A minibinder against the cell filamentation protein Fic

The starting design is a 67-residue minibinder that lies against the Fic protein of Desulfovibrionales, using its N-terminal loop and its second helix. Every structure here is computed, and every verdict on binding is a prediction from the modeled interface, not a measurement.

Target sequence: MHKDIQRAIFIAKKLFAELVYDVQALEGMPFTMPEVQTYLQGITVGGHKVADEEKLKQQALGWKRLISLVEEDAFQVSKPVACVLQSIIAKDEALEVGQFRSGRVGISGTDYQPPDPESLDDYFQTMIQSLDQYTDLRDQAYVLHLLFARNQFFFDGNKRTGLLMMNGLLLSKARPPLSIPAKRLHEYNVGMIRYFDTGDPSEMLAFLRQCHDRMHERFGL

Starting binder: RFEFIYRTDGPTPEDIEEMLREAARELRQGGDRRRIRRFIRRLLRILERRGIELTPETRRLFEEILR

Modelled complex:
Amino acid sequence: MHKDIQRAIFIAKKLFAELVYDVQALEGMPFTMPEVQTYLQGITVGGHKVADEEKLKQQALGWKRLISLVEEDAFQVSKPVACVLQSIIAKDEALEVGQFRSGRVGISGTDYQPPDPESLDDYFQTMIQSLDQYTDLRDQAYVLHLLFARNQFFFDGNKRTGLLMMNGLLLSKARPPLSIPAKRLHEYNVGMIRYFDTGDPSEMLAFLRQCHDRMHERFGL
Amino acid sequence: RFEFIYRTDGPTPEDIEEMLREAARELRQGGDRRRIRRFIRRLLRILERRGIELTPETRRLFEEILR
């Protein structure tokens, strides 16, 4: 494995608690950073619903699986990889798990209608081909996340699966991980609604790049 | 294939009622009974896990479809 990829993986492992904290905050979950850290040490965290604790565990397992896929040189931007990751992170949330949805979905706050289930395989292939429009690898990864969220391949876990797929691509190309900081979550949510409405990724590409630039700064990259 | 729309960030009470009425309609029209009932049973489990209170009408629709 290339030493630069090993460094990116090391950063992701060093940041693991923060990565798990950020994704749980994205999902509106109630855990604090100290609670996430305590949970990841194998210590029971009291005062929370069992379902929330199970969901937190599932997010951590999703990140662990993603990192393992990159370590094993087994990560691909592919339907099987996406379905495996979704099956872990949305295990108890999605109406169908580990497969593309069989029904129509909608997104609160927007009139945008994601594709019909019969078109999802074609949309996935179009998404893969569209990444070639971006010569900048970071933009390819950000667009991958955005298209997972907008195409809504699953009944649940679309943003989180898209985040993991984005990070698989970033780590495989020796870039540090990217998560949406909890303190910027309102900005992310509002911008995503505009992206869903318009299909224009420009604002969210700039937002994700800004978040990722700060990650590069933290590690002198 | 289901004709209702599921909101991926959480169904509203109105969404749940629409999903149940569509499922009941498909059952009456000879749809795949096993698949429809499995899907609705899983929806009920998801709602219970989230602590979502069911209206009396919604509860009745679940009971009708599942038995």

In the binder's loop, Y6 and T8 form backbone hydrogen bonds with target R104 and G106, much as neighboring strands do. From the second helix, F39, R42, L43 and I46 gather around target L95, while R49 and R50 reach acidic target residues. Each trial alters the best design so far, called the current lead.

Trial 1 is L44->R/R49->F. Binder L44 has no lasting target contact, while R49 lies against target A51 and D92, holding D92 by a salt bridge and a backbone hydrogen bond. With these replacements, engagement is predicted to be enhanced, and the pair enters the current lead. F49 rests on target A51, E54, K55 and D92, and binder I46 adds target A94. R44 makes no steady contact. A ring covering the carbon portions of charged side chains plausibly explains the gain, though neither replacement is tested alone.

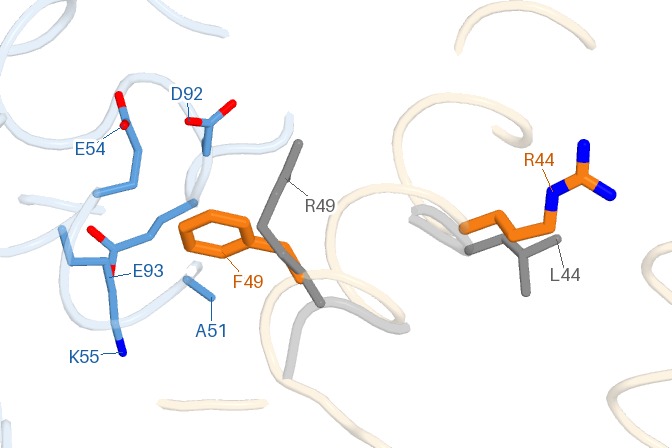
L44->R/R49->F near target A51, E54, K55 and D92, with old side chains gray, new ones orange and target residues blue. Each close-up shows one of several predicted models, with close polar atoms joined by dashes; the text follows the consensus of the predictions, so the two can differ.

Trial 2 is I5->L, at a loop residue resting on target R104 and V105. Against the current lead, the prediction comes out about equivalent, so I5 stays. Leucine keeps the same partners, and binder F4 picks up target F155. This spot seems to accept either branching pattern.

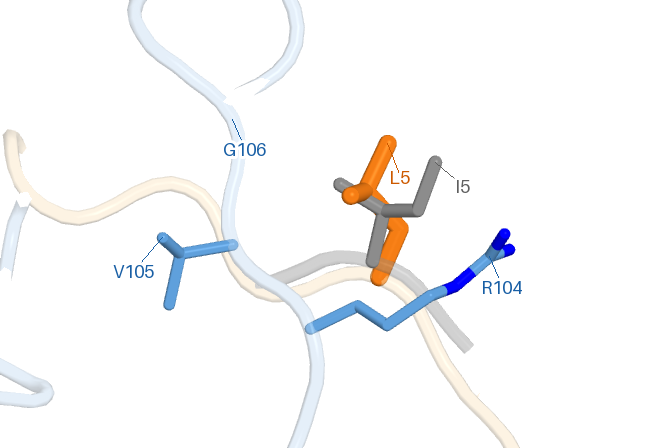
I5->L beside target R104, V105 and G106.

Trial 3 is I46->L/R50->Y. Binder I46 contacts target E93, A94 and L95, and R50 forms a salt bridge with target D156. The pair produces much looser predicted binding than the current lead and is dropped. L46 loses A94, Y50 only grazes target K55 and E93, and binder R42 loses its hydrogen bond to target K91. The new shapes may unsettle the helix, but the blame cannot be divided.

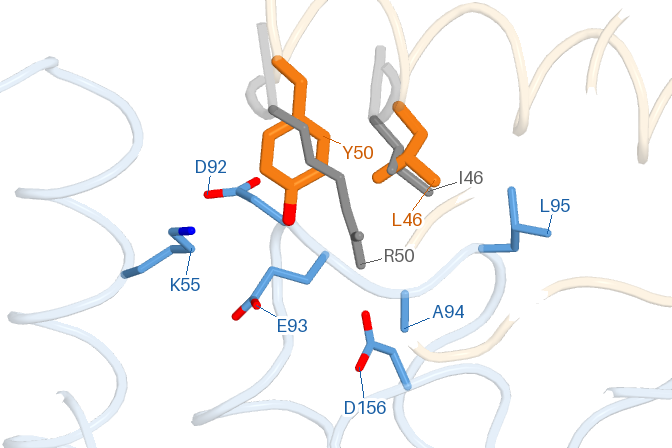
I46->L/R50->Y with target K55, E93, A94, L95 and D156.

Trial 4 is R42->I/L43->R. Both binder residues touch target L95, and R42 also hydrogen-bonds to the backbone of target K91 and A94. The predicted effect is that binding gets far weaker, and the lead stands. The model cannot place this variant reliably. Isoleucine has no side-chain hydrogen bond donors, and arginine brings charge beside a leucine, so either could be responsible.

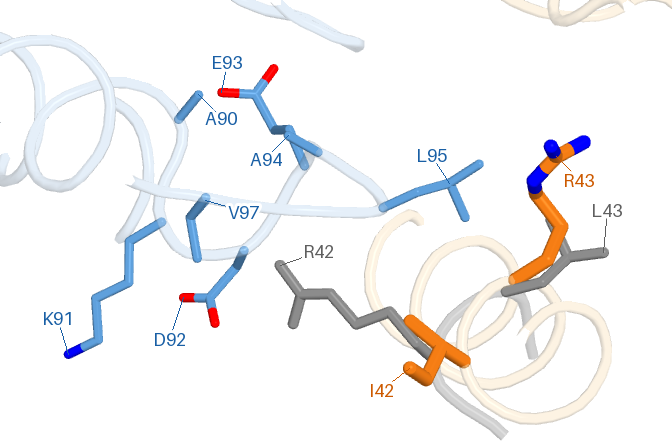
R42->I/L43->R beside target K91, A94 and L95.

Trial 5 is T8->V/F39->Y. Binder T8 touches target V105 and hydrogen-bonds to target Q152 and the G106 backbone, while F39 leans on target L95. Per the model, binding moves downward, so neither replacement is kept. V8 retains the backbone bond and contacts target V105, I107 and Q152, but has no hydroxyl to offer Q152. Y39 rests on target F155 in place of L95. Binder R7 gains target G106, and binder D9 loses its bond to target S108. The lost polar bonds may matter, although the ring's shift could too.

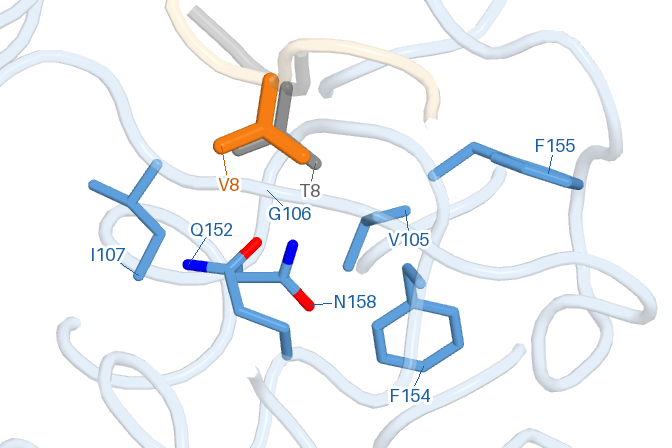
T8->V among target V105, G106, I107 and Q152.

Trial 6 is I46->V/R50->E. Binder I46 lies against target E93, A94 and L95, and R50 pairs with target D156. If the binder takes on both, its engagement is expected to improve, and this becomes the current lead. V46 keeps E93 and L95, while E50 forms a salt bridge with target K55 despite the nearby negative charge of target E93. The new pairing may drive the gain, or valine may fit better. Since this variant also gives up the A94 and D156 contacts, their loss alone is a poor explanation for trial 3.

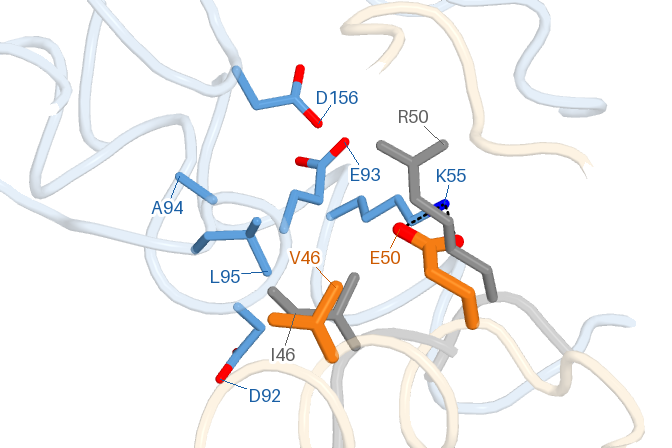
I46->V/R50->E with target K55, E93, L95 and D156.

Trial 7 is F4->M/D9->N. Binder F4 just brushes target R104, and D9 hydrogen-bonds to target S108, including its backbone. The predicted result is worse than the current lead, which stays. M4 and N9 make the same contacts as their predecessors, so the contacts do not explain the decline.

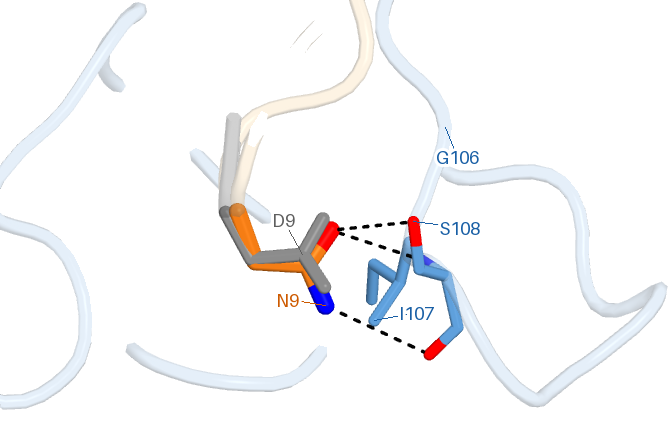
D9->N beside target G106, I107 and S108.

Trial 8 is Y6->F. The binder's tyrosine lies against target L95 and F155, and its backbone bonds to target R104 and G106. Compared with the current lead, the replacement gives looser predicted binding and is set aside. Phenylalanine keeps all these contacts. Only the hydroxyl is missing, so it appears to contribute something the contacts do not reveal.

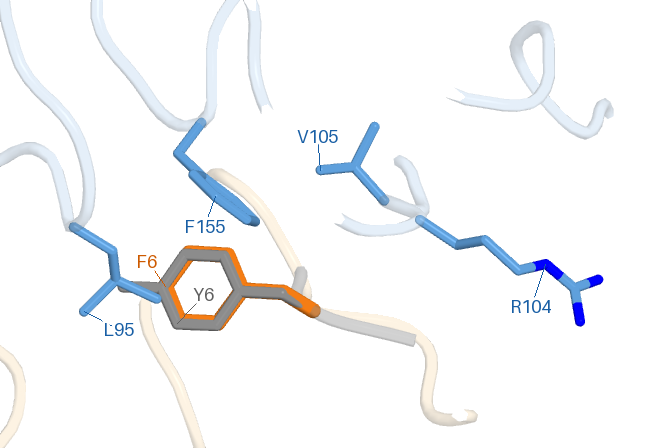
Y6->F among target L95, R104, V105 and F155.

Trial 9 is R42->F. Binder R42 lies along target L95 and bonds to the backbone of target K91 and A94. The effect is that predicted binding gets much weaker, so arginine remains. No dependable bound arrangement emerges. Arginine can donate hydrogen bonds to exposed backbone carbonyls, which neither phenylalanine nor the earlier isoleucine can do, and this probably helps anchor the helix.

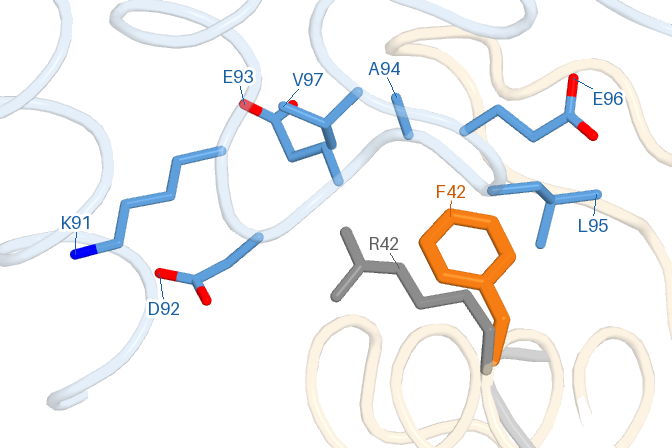
R42->F laid onto the earlier design's pose, beside target K91, A94 and L95.

Trial 10 is V46->A/F49->L. Binder V46 touches target E93 and L95, and F49 covers target A51, E54, K55 and D92. Modeled binding falls far below that of the current lead, and the pair is discarded. The variant's position on the target is uncertain. Shrinking side chains on successive helical turns may remove too much packing surface, though their separate effects are unknown.

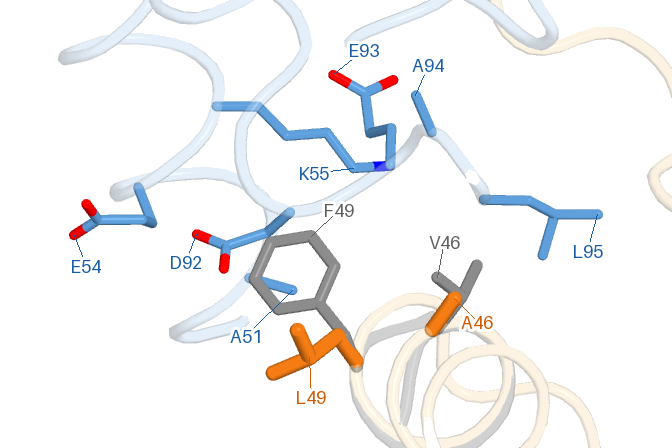
V46->A/F49->L laid onto the earlier design's pose, near target A51, K55, D92 and L95.

Trial 11 is L43->F, where the binder's leucine meets target L95. With this replacement, engagement is predicted to be preserved, and the lead keeps L43. The ring also contacts L95, and binder F39 adds target E96. There appears to be room for a larger nonpolar group, but little reward for it.

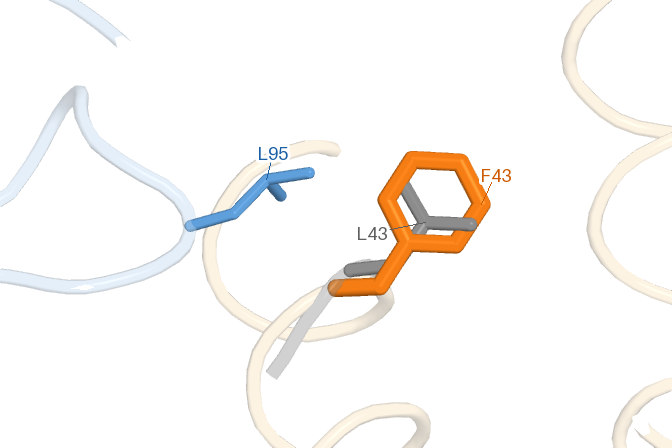
L43->F beside target L95.

Trial 12 is L43->R, at that same contact with target L95. Against the current lead, the prediction is far worse, and leucine stays. The model finds no trustworthy placement. Since phenylalanine is tolerated, charge in a nonpolar contact is a likelier problem than bulk. This replacement could by itself account for trial 4, leaving the effect of R42->I unresolved.

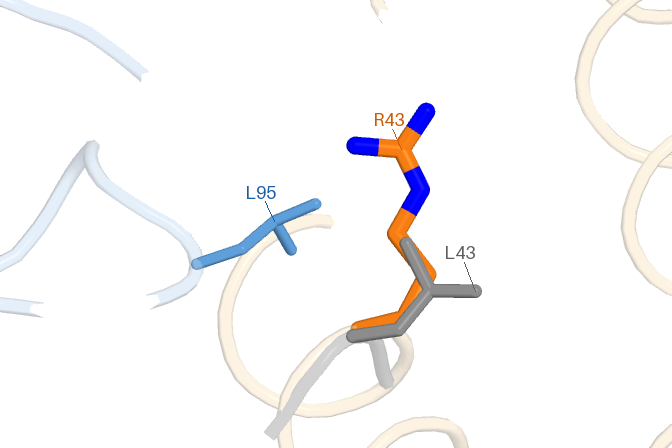
L43->R beside target L95.

Trial 13 is F49->Y, on the binder ring covering target A51, E54, K55 and D92. It produces looser predicted binding than the current lead and is not retained. Y49 hydrogen-bonds to the A51 backbone and contacts target A51, K55, D92 and E93, but leaves E54. Accommodating the hydroxyl may shift the ring, a reminder that an added hydrogen bond need not be a net gain.

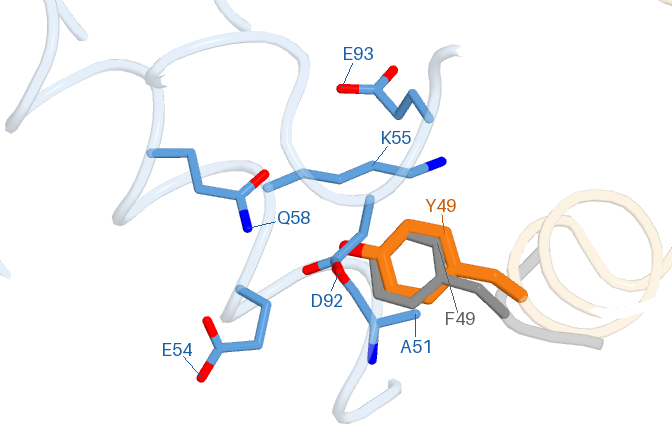
F49->Y among target A51, E54, K55, D92 and E93.

Trial 14 is R1->E/L27->A. Binder R1 forms a salt bridge with target E118 while sitting near the like-charged target R104. L27, in the binder's first helix, has no lasting target contact. Binding is expected to get weaker, so the lead is unchanged. Neither new residue holds on to the target. Losing the salt bridge may be the cost, or alanine may support the binder's fold less well.

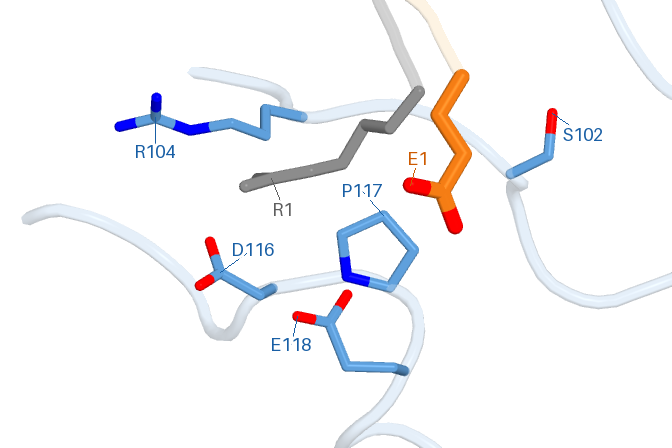
R1->E near target R104 and E118.

Trial 15 is F39->I, at a binder ring resting on target L95 and F155. Per the model, binding moves upward, and the replacement joins the current lead. I39 only skims target L95 and S102, and binder V46 loses L95. However, binder F4 gains target F155, binder R35 bonds to the target S102 backbone, and binder R38 forms a salt bridge with target E96. The smaller side chain may let its neighbors settle more favorably.

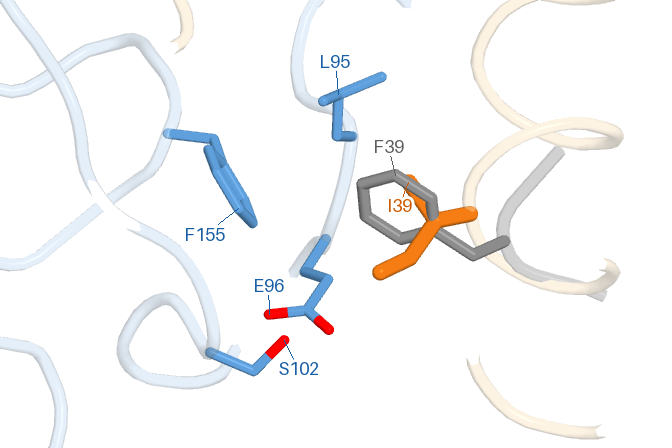
F39->I among target L95, E96, S102 and F155.

The best design overall carries F39->I/L44->R/I46->V/R49->F/R50->E. It is predicted to bind far better than the start, and its interface is modeled with confidence.

Final binder: RFEFIYRTDGPTPEDIEEMLREAARELRQGGDRRRIRRIIRRLRRVLEFEGIELTPETRRLFEEILR

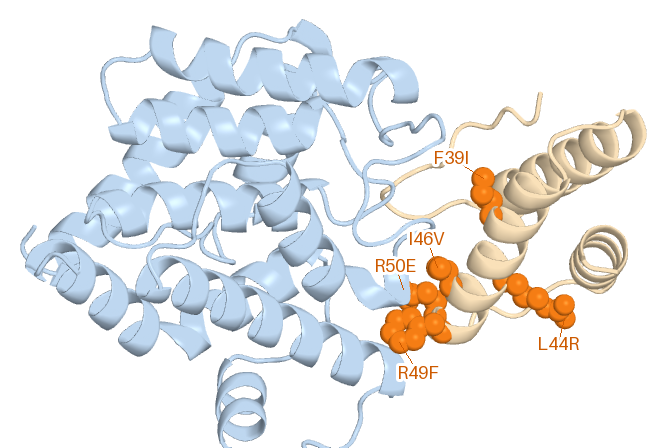
The whole final complex, with the target pale blue, the binder pale orange and side chains that differ from the start as orange spheres.

For this target, the predictions favor a binder loop that pairs with the backbone of target R104 and G106. Binder position 6 prefers tyrosine against target L95 and F155, and position 5 accepts isoleucine or leucine. Binder R1, F4, T8 and D9 are reasonable to keep, although each is changed only alongside another residue.

On the binder's helix, the predictions favor arginine at 42 for the backbone of target K91 and A94, a nonpolar residue at 43 against target L95, and isoleucine over phenylalanine at 39. Phenylalanine at 49 suits the surface around target A51 and K55, and valine at 46 works together with glutamate at 50, which pairs with K55. They disfavor a nonpolar replacement at 42, arginine at 43, tyrosine at 49, removal of the hydroxyl at 6, and shrinking 46 and 49 together to alanine and leucine.